# Reading a nanobody interface with a DUF3168 protein

The starting design was a 120-residue nanobody that lay across the strands and neighboring loops of a DUF3168 domain-containing protein from Sphingomonadaceae. All structures and binding changes here came from a computational model that judged predicted interfaces, and none was measured.

Target sequence: MTDALITLQAAFVAALEAHPVLAAELSGVYDGPPPRAVFPYVAIGDALVSDWSTKTATGREIRLPLILWDEGENAEQMADLMAHLEDAIAALPRQMPGWHLANITFLRSMVVRDAAGPWAGLVEHRLRLLAT

Starting nanobody: QLQLVESGGGLVQPGGSLRLSCEASGFTSIFSDYAWYRQAPGKQRELVAFIYDDGTTDYADSVKGRFTISRDNAKNTVYLQMNSLRPEDTAIYYCAKYALIRPGSLRNYWGKGTPVTVSS

Here is the predicted structure of the unmutated complex.
């Protein structure tokens, strides 16, 4: 059985890469720490994973952030890209290899700004999966 | 060095109360969330309570109405007030901090845990 988080991360990457606006505008989508500053790009951040099992099925609850990294020169474009991230994740398929995606809950979307560095656009969801 | 230190665990009778504390040190994050997780022997770690940077909270169904998470940002501390404790609350309780740190990514940081035993 492939791990729920690994399966979900692959689904996130596939959904973002299949989204026509995101595919055209992002330099890349990365699983883990950002490699280089070719803005804009999306990194999948550290997840928080907890048990969501029933008596008969293994279940996982996953809080998974997407971080859009940008130099902040175009706040409107950044907001548009973050909205597209929300749309792509909301449209995830419910059947995944070895797992059924029981629900997706949008948690938050926010821009974190620092004068010294690039802007981070956080888009975060809670996903609940049951092993199939 | 980044550190989370839990305290306040111990042995308590069913129906009793405990207050856990978790002090965060060495963080330079621009925002952060805190959570309490627990792990009983032979079980997977589970979420107990979550508190967002803006103070909004969320609880596992099994603890709703009995547990309260709170934070004191001036002291870099998160608390878990546990009331009406039951034997099934027995676990090691872990503090987690979910923080965006420059230059980097959104990361999870974990304490070493504090044991809680609810037994007559």
């Amino acid at each position: 059985m492939t791990d729920a988080l690994i399966t979900l991360q692959a689904a996130f990457v596939a959904a973002l890469e299949a989204h026509p606006v995101l595919a055209a505008e992002l330099s890349g989508v990365y699983d883990g720490p950002p490699p280089r500053a070719v803005f804009p790009y999306v990194a999948i951040g550290d997840a928080l994973v907890s048990d969501w099992s029933t008596k008969t099925a293994t279940g996982r609850e996953i809080r998974l952030p997407l971080i859009l990294w940008d130099e902040g020169e175009n706040a409107e474009q950044m907001a548009d890209l973050m909205a597209h991230l929300e749309d792509a994740i909301a449209a995830l398929p419910r059947q995944m290899p070895g797992w059924h995606l029981a629900n997706i809950t949008f948690l938050r979307s926010m821009v974190v700004r620092d004068a010294a560095g690039p802007w981070a656009g956080l888009v975060e969801h809670r996903l609940r999966l049951l092993a199939t | 060095q980044l550190q989370l230190v839990e305290s306040g665990g111990g042995l308590v009778q069913p129906g009793g109360s405990l207050r856990l504390s978790c002090e965060a040190s060495g963080f330079t994050s621009i925002f952060s969330d805190y959570a309490w997780y627990r792990q009983a022997p032979g079980k997977q770690r589970e979420l107990v309570a979550f508190i967002y940077d803006d103070g909004t909270t969320d609880y596992a169904d099994s603890v709703k109405g009995r547990f309260t998470i709170s934070r004191d940002n001036a002291k870099n501390t998160v608390y878990l007030q546990m009331n009406s404790l039951r034997p099934e609350d027995t676990a090691i309780y872990y503090c987690a901090k979910y923080a965006l740190i420059r230059p980097g990514s959104l990361r999870n940081y974990w304490g070493k845990g504090t044991p809680v035993t609810v037994s007559s």

Residues are numbered sequentially along each chain, without an antibody numbering scheme.

In the binder's CDR1, I30 and F31 rested against target V112, and D33 formed a salt bridge with target R108. In CDR2, Y52 and D58 engaged target R63. CDR3 hydrogen-bonded to the backbone around target D46 and laid leucines against target P65, I67 and W69. The framework took part too, covering target L48 and pairing backbone to backbone with target D51.

Each round mutated the incumbent, the best design up to that point.

## The CDR1 edge and the CDR3 tip

In round 1, adding I30Y/L106F to the binder was predicted to leave binding about the same. The tyrosine kept the isoleucine's contact with target V112 and added a hydrogen bond to target D114. The phenylalanine did what the leucine had done, sitting against target P65 and I67 while its backbone bonded to that of D46.

Elsewhere, binder R107 gained a salt bridge to target D46, and binder R102 lost a hydrogen bond to the backbone of target P118. Gains and losses may have offset each other, and neither mutation was kept.

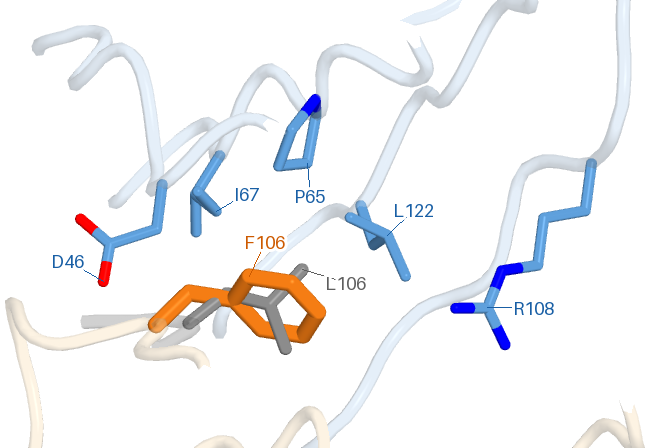
L106F near target D46, P65 and I67, with the old side chain in gray, the new one in orange and target residues in blue. Each close-up shows one of several predicted models, with close polar atoms joined by dashes; only those that persist from model to model count as bonds in the text.

G104R, applied to the binder in round 2, yielded a looser predicted binder. The glycine had only grazed target W69, and with arginine there the model could not place the nanobody reliably. That left no new contacts to interpret, though added charge, added bulk and lost flexibility were all possible causes. The glycine stayed.

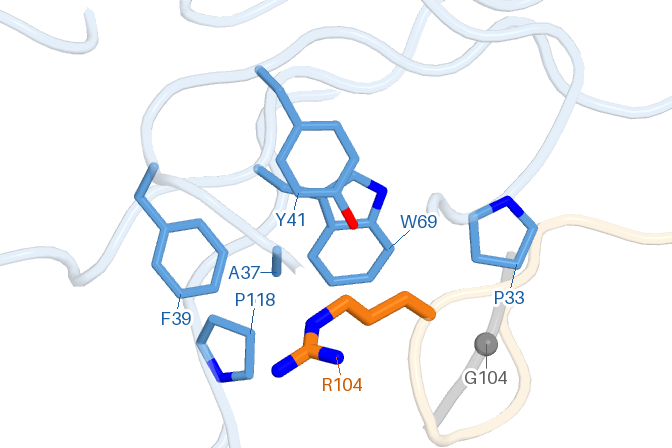
G104R, shown with target residues including F39, Y41 and W69.

For round 3, our model suggested that G104L did not appreciably affect recognition of the target. Like glycine, leucine only brushed target W69. Farther away, binder Q44 gained a hydrogen bond to target R60, while binder Y37 and Y52 lost touch with target L48 and R108, respectively. Position 104 apparently had room for a sizable neutral side chain, but the starting design remained the incumbent.

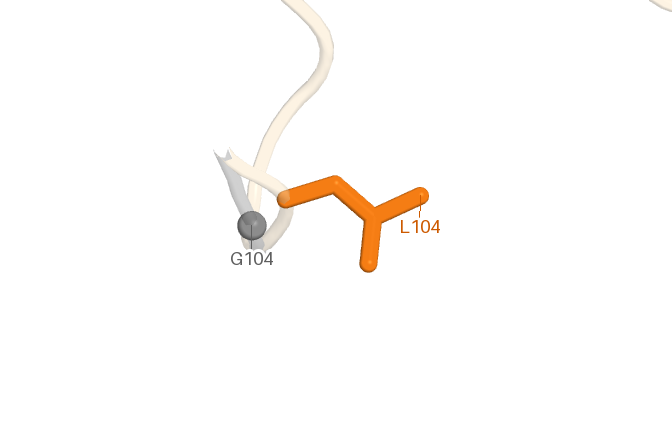
G104L, with no target residue close enough to be drawn.

## CDR2 and the rim of CDR3

Introducing D58E in round 4 raised the binder's predicted affinity. Aspartate at this CDR2 position had formed salt bridges with target R63 and R126, and glutamate kept the same partners, so the contacts alone did not explain the gain. Glutamate is one methylene longer, which may have let its carboxylate meet the arginines with less strain. D58E was carried forward.

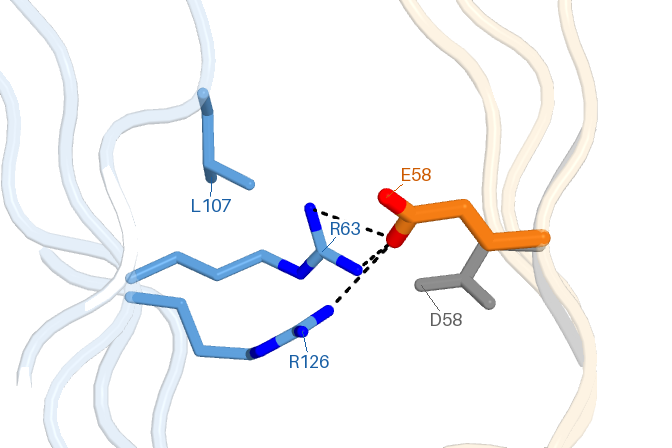
D58E alongside target R63, L107 and R126.

According to the prediction for round 5, R107I made the binder worse at holding the target. Both arginine and isoleucine made only glancing contact with target D46, leaving no obvious lost interaction. One possibility is that a greasy, branched side chain suited the surroundings of that aspartate less well than a positive one, since charges attract even without touching. The mutation was dropped.

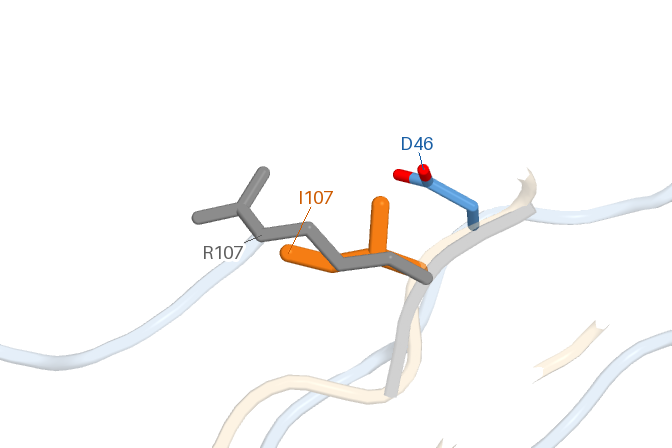
R107I next to target D46.

The G104K variant of round 6, set against the incumbent, was a weaker binder in the model and was discarded. Where glycine had skimmed target W69, lysine gave no dependable binding arrangement. With arginine and lysine both unfavorable and leucine tolerated, positive charge looked a likelier problem than size alone.

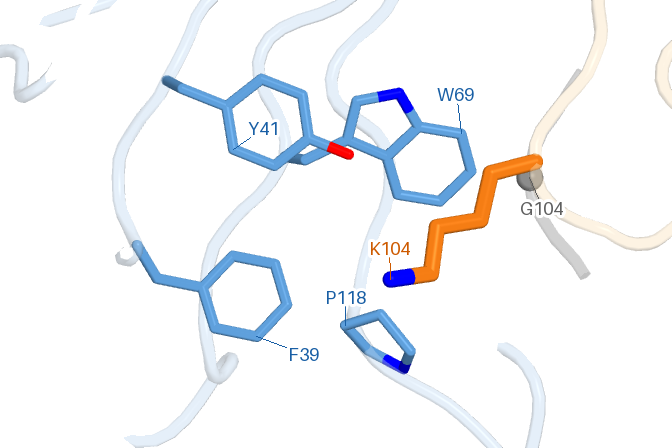
G104K with target F39, Y41, W69 and P118.

In round 7, adding Y52F to the binder was expected to weaken binding. This CDR2 tyrosine had hydrogen-bonded to target R63 and leaned against target R108. Phenylalanine lacks only the hydroxyl, yet the model no longer settled on a trustworthy complex. The hydroxyl plausibly helped hold target R63, which was also a partner of binder E58. The tyrosine stayed.

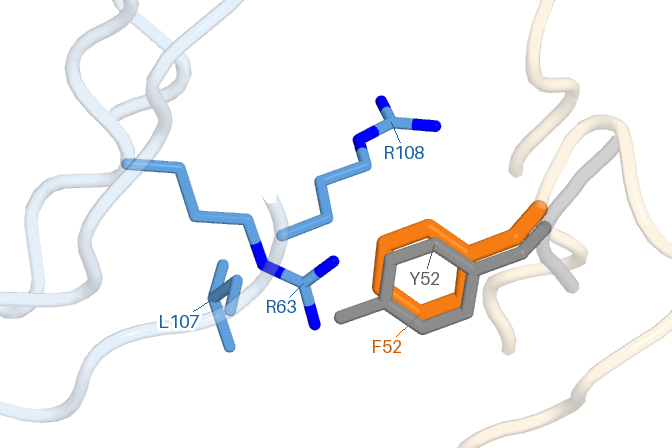
Y52F with target R63, L107 and R108.

## CDR3 from target W69 to D46

G104M, applied in round 8, yielded a binder computed to be roughly equivalent to the incumbent. Methionine reached well beyond glycine's light touch on target W69, nestling against the rings of target F39, Y41 and W69. Meanwhile, binder Y98 lost its contact with target L48. Methionine generally suits aromatic neighbors, but any benefit may have been paid for elsewhere in the loop, and it was not kept.

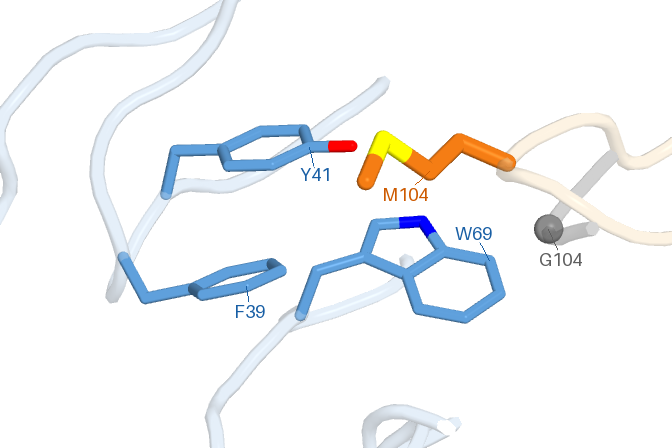
G104M beside target F39, Y41 and W69.

For round 9, our model suggested that R107K/N108A enhanced recognition of the target. Lysine preserved the positive charge and the marginal contact with target D46. Alanine retained the backbone hydrogen bond to that aspartate, but gave up the asparagine's close contacts with target D46 and L48 and its hydrogen bond to the backbone of target A47.

Those losses did not explain an improvement. A small side chain may have let the binder's backbone settle more comfortably, but neither mutation was tested alone, so the credit belonged to the pair. Both were carried forward.

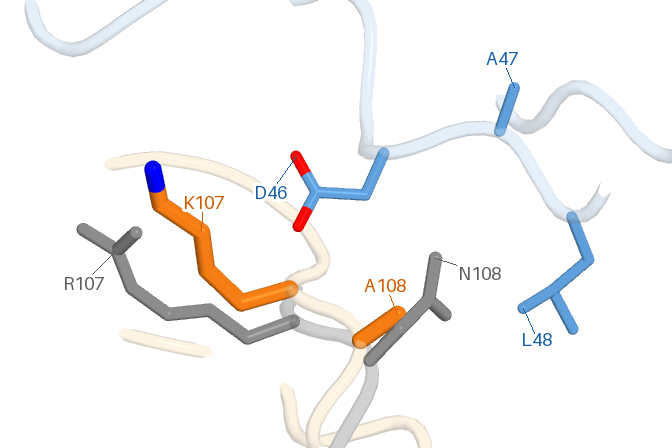
R107K/N108A with target D46, A47 and L48.

Introducing S105G in round 10 raised the modelled affinity. The serine had made no consistent contact with the target, whereas glycine lightly touched target W69, and binder L100 picked up a contact with target A120. Glycine can adopt backbone angles that are costly for other residues, so the gain may have come from a better-seated loop. S105G joined the incumbent.

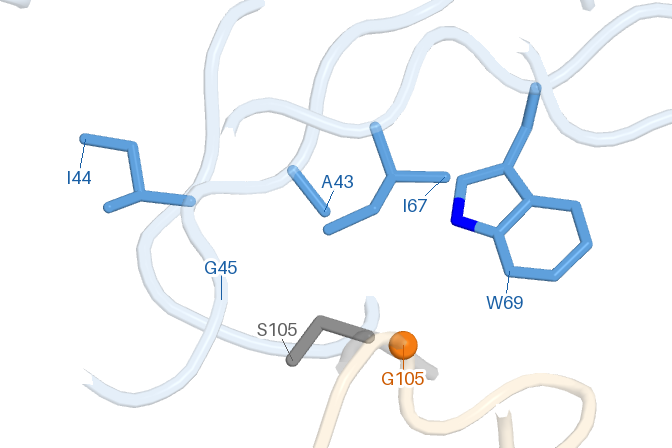
S105G with target A43, I44, G45, I67 and W69.

## CDR1 and CDR3 against the target's strands

According to the prediction for round 11, D33F made the binder far worse at holding the target. The CDR1 aspartate had formed a salt bridge with target R108 while sitting near the like charge of target E124. Phenylalanine removed both the attraction and the repulsion, and touched target L122 instead.

Binder F31 also lost its contact with target R108, and a new salt bridge from binder D54 to that arginine did not rescue the design. An acid at position 33 seemed well worth its awkward neighbor, and D33 stayed.

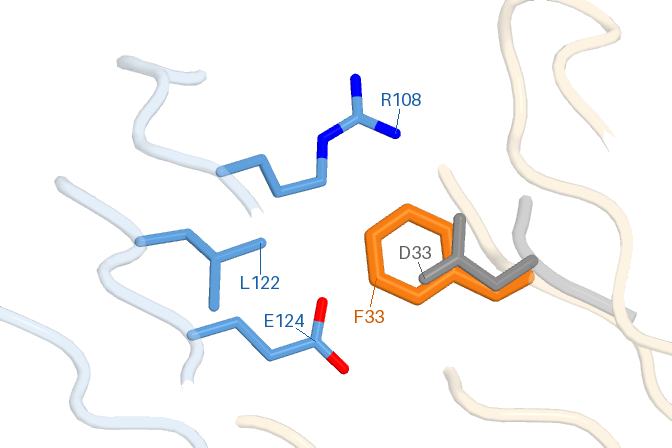
D33F with target R108, L122 and E124.

The Y98W variant of round 12, set against the incumbent, was a weaker predicted binder. The CDR3 tyrosine had hydrogen-bonded to the backbone of target D46 and fitted against target D46, L48 and P65. Tryptophan kept only the L48 contact.

The changes spread: binder Q44 and R45 lost their hold on target D51, binder L100 traded target W69 for I67, and the backbone of binder P103 gained a hydrogen bond to target Y41. The larger ring, lacking tyrosine's hydroxyl, probably shifted how the nanobody sat. Y98 was retained.

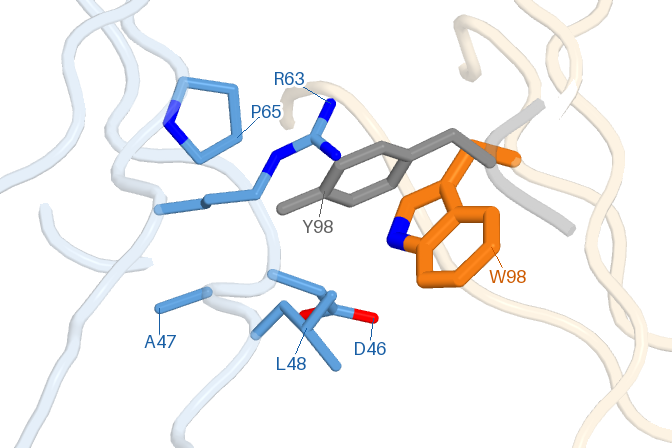
Y98W among target D46, A47, L48, R63 and P65.

## The two sides of the CDR3 loop

In round 13, adding K107H was predicted to make little difference to binding. Histidine, like lysine, scarcely reached target D46, and binder L100 lost its contact with target A120. Taken with the isoleucine result, this suggested that position 107 preferred a polar side chain without strictly needing a full positive charge. The incumbent kept its lysine.

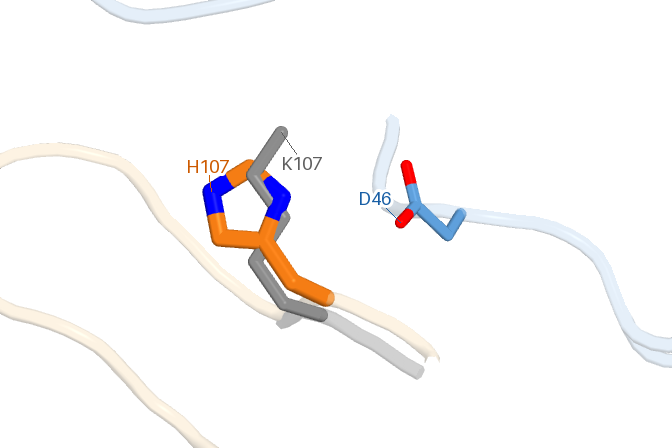
K107H next to target D46.

R102P, applied in round 14, yielded a tighter binder in the model. Arginine had lain against target W69, formed a salt bridge with target D114 and hydrogen-bonded to the backbone of target P118. Proline kept only the W69 contact. Its neighbors adjusted, however: binder P103 now met target P33 and P34, and binder L100 gained target I67 while losing A120.

Consecutive prolines restrict a backbone, and these may have held CDR3 in a shape that fitted this nonpolar patch well enough to outweigh the lost polar bonds. R102P was carried forward.

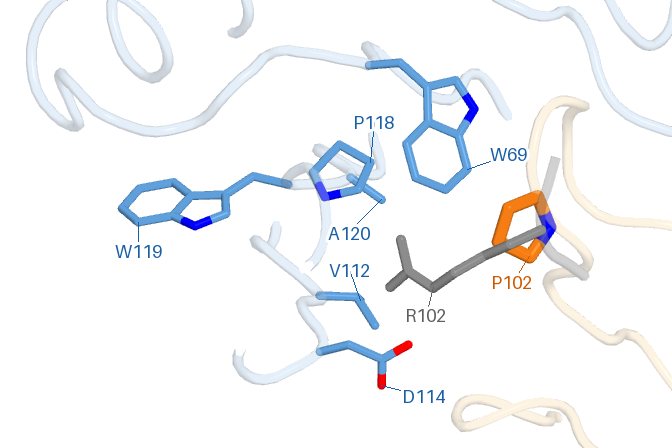
R102P with target residues including W69, D114, P118 and A120.

For round 15, our model suggested that A108S hindered recognition of the target. Serine kept alanine's contact and backbone hydrogen bond with target D46 and added a side-chain hydrogen bond to it, while binder F31 lost contact with target V112. The new bond may not have repaid the cost of stripping water from the hydroxyl, or it may have nudged the binder out of position. The alanine stayed.

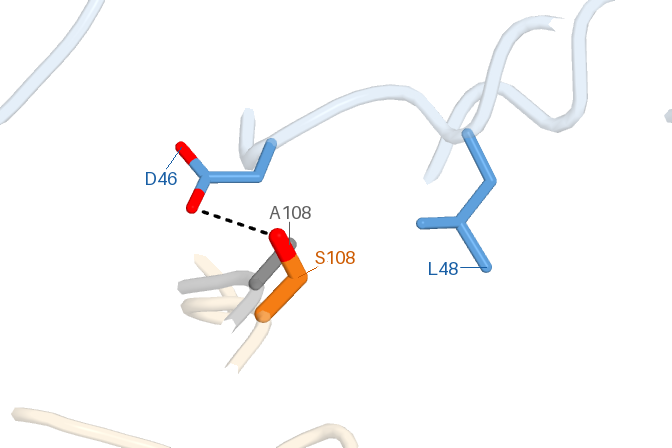
A108S with target D46 and L48.

## The whole interface

The best design carried D58E/R102P/S105G/R107K/A108 in place of the original residues, the last arising from N108A. It was predicted to bind far better than the starting nanobody, and its interface was modelled with confidence.

Final nanobody: QLQLVESGGGLVQPGGSLRLSCEASGFTSIFSDYAWYRQAPGKQRELVAFIYDDGTTEYADSVKGRFTISRDNAKNTVYLQMNSLRPEDTAIYYCAKYALIPPGGLKAYWGKGTPVTVSS

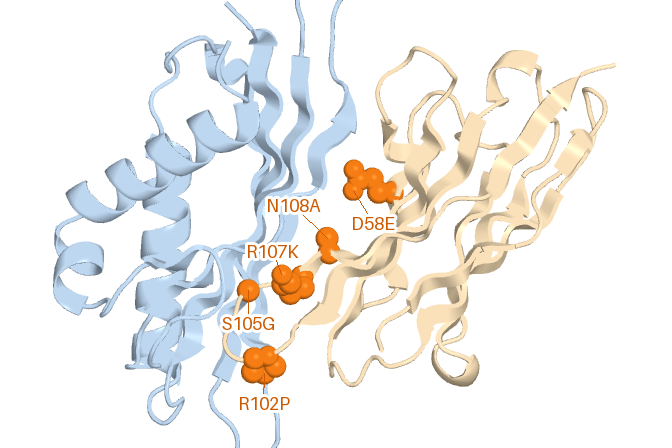
The final complex, with the target in pale blue, the binder in pale orange and the side chains that differ from the start as orange spheres.

The predictions favored a binder that met the target's arginines with acids and a hydroxyl: D33 for target R108, E58 for target R63 and R126, and Y52 for target R63. Nonpolar side chains covered the nearby surface, with binder I30 and F31 on target V112, F50 and W110 on target L48, and L100 and L106 around target I67, although several of these were never varied. Near target D46, the model preferred tyrosine to tryptophan at binder position 98, and the best design kept backbone hydrogen bonds from positions 106 and 108, along with the one from framework R45 to target D51.

In the rest of CDR3, the predictions favored proline at 102, glycine at 105, and a polar residue at 107 alongside alanine at 108. They disfavored positive charge at 104, isoleucine at 107, serine at 108, removal of the Y52 hydroxyl and, most strongly, phenylalanine in place of D33. Extra contacts alone were a poor guide to predicted binding, and how the loop sat seemed to matter more.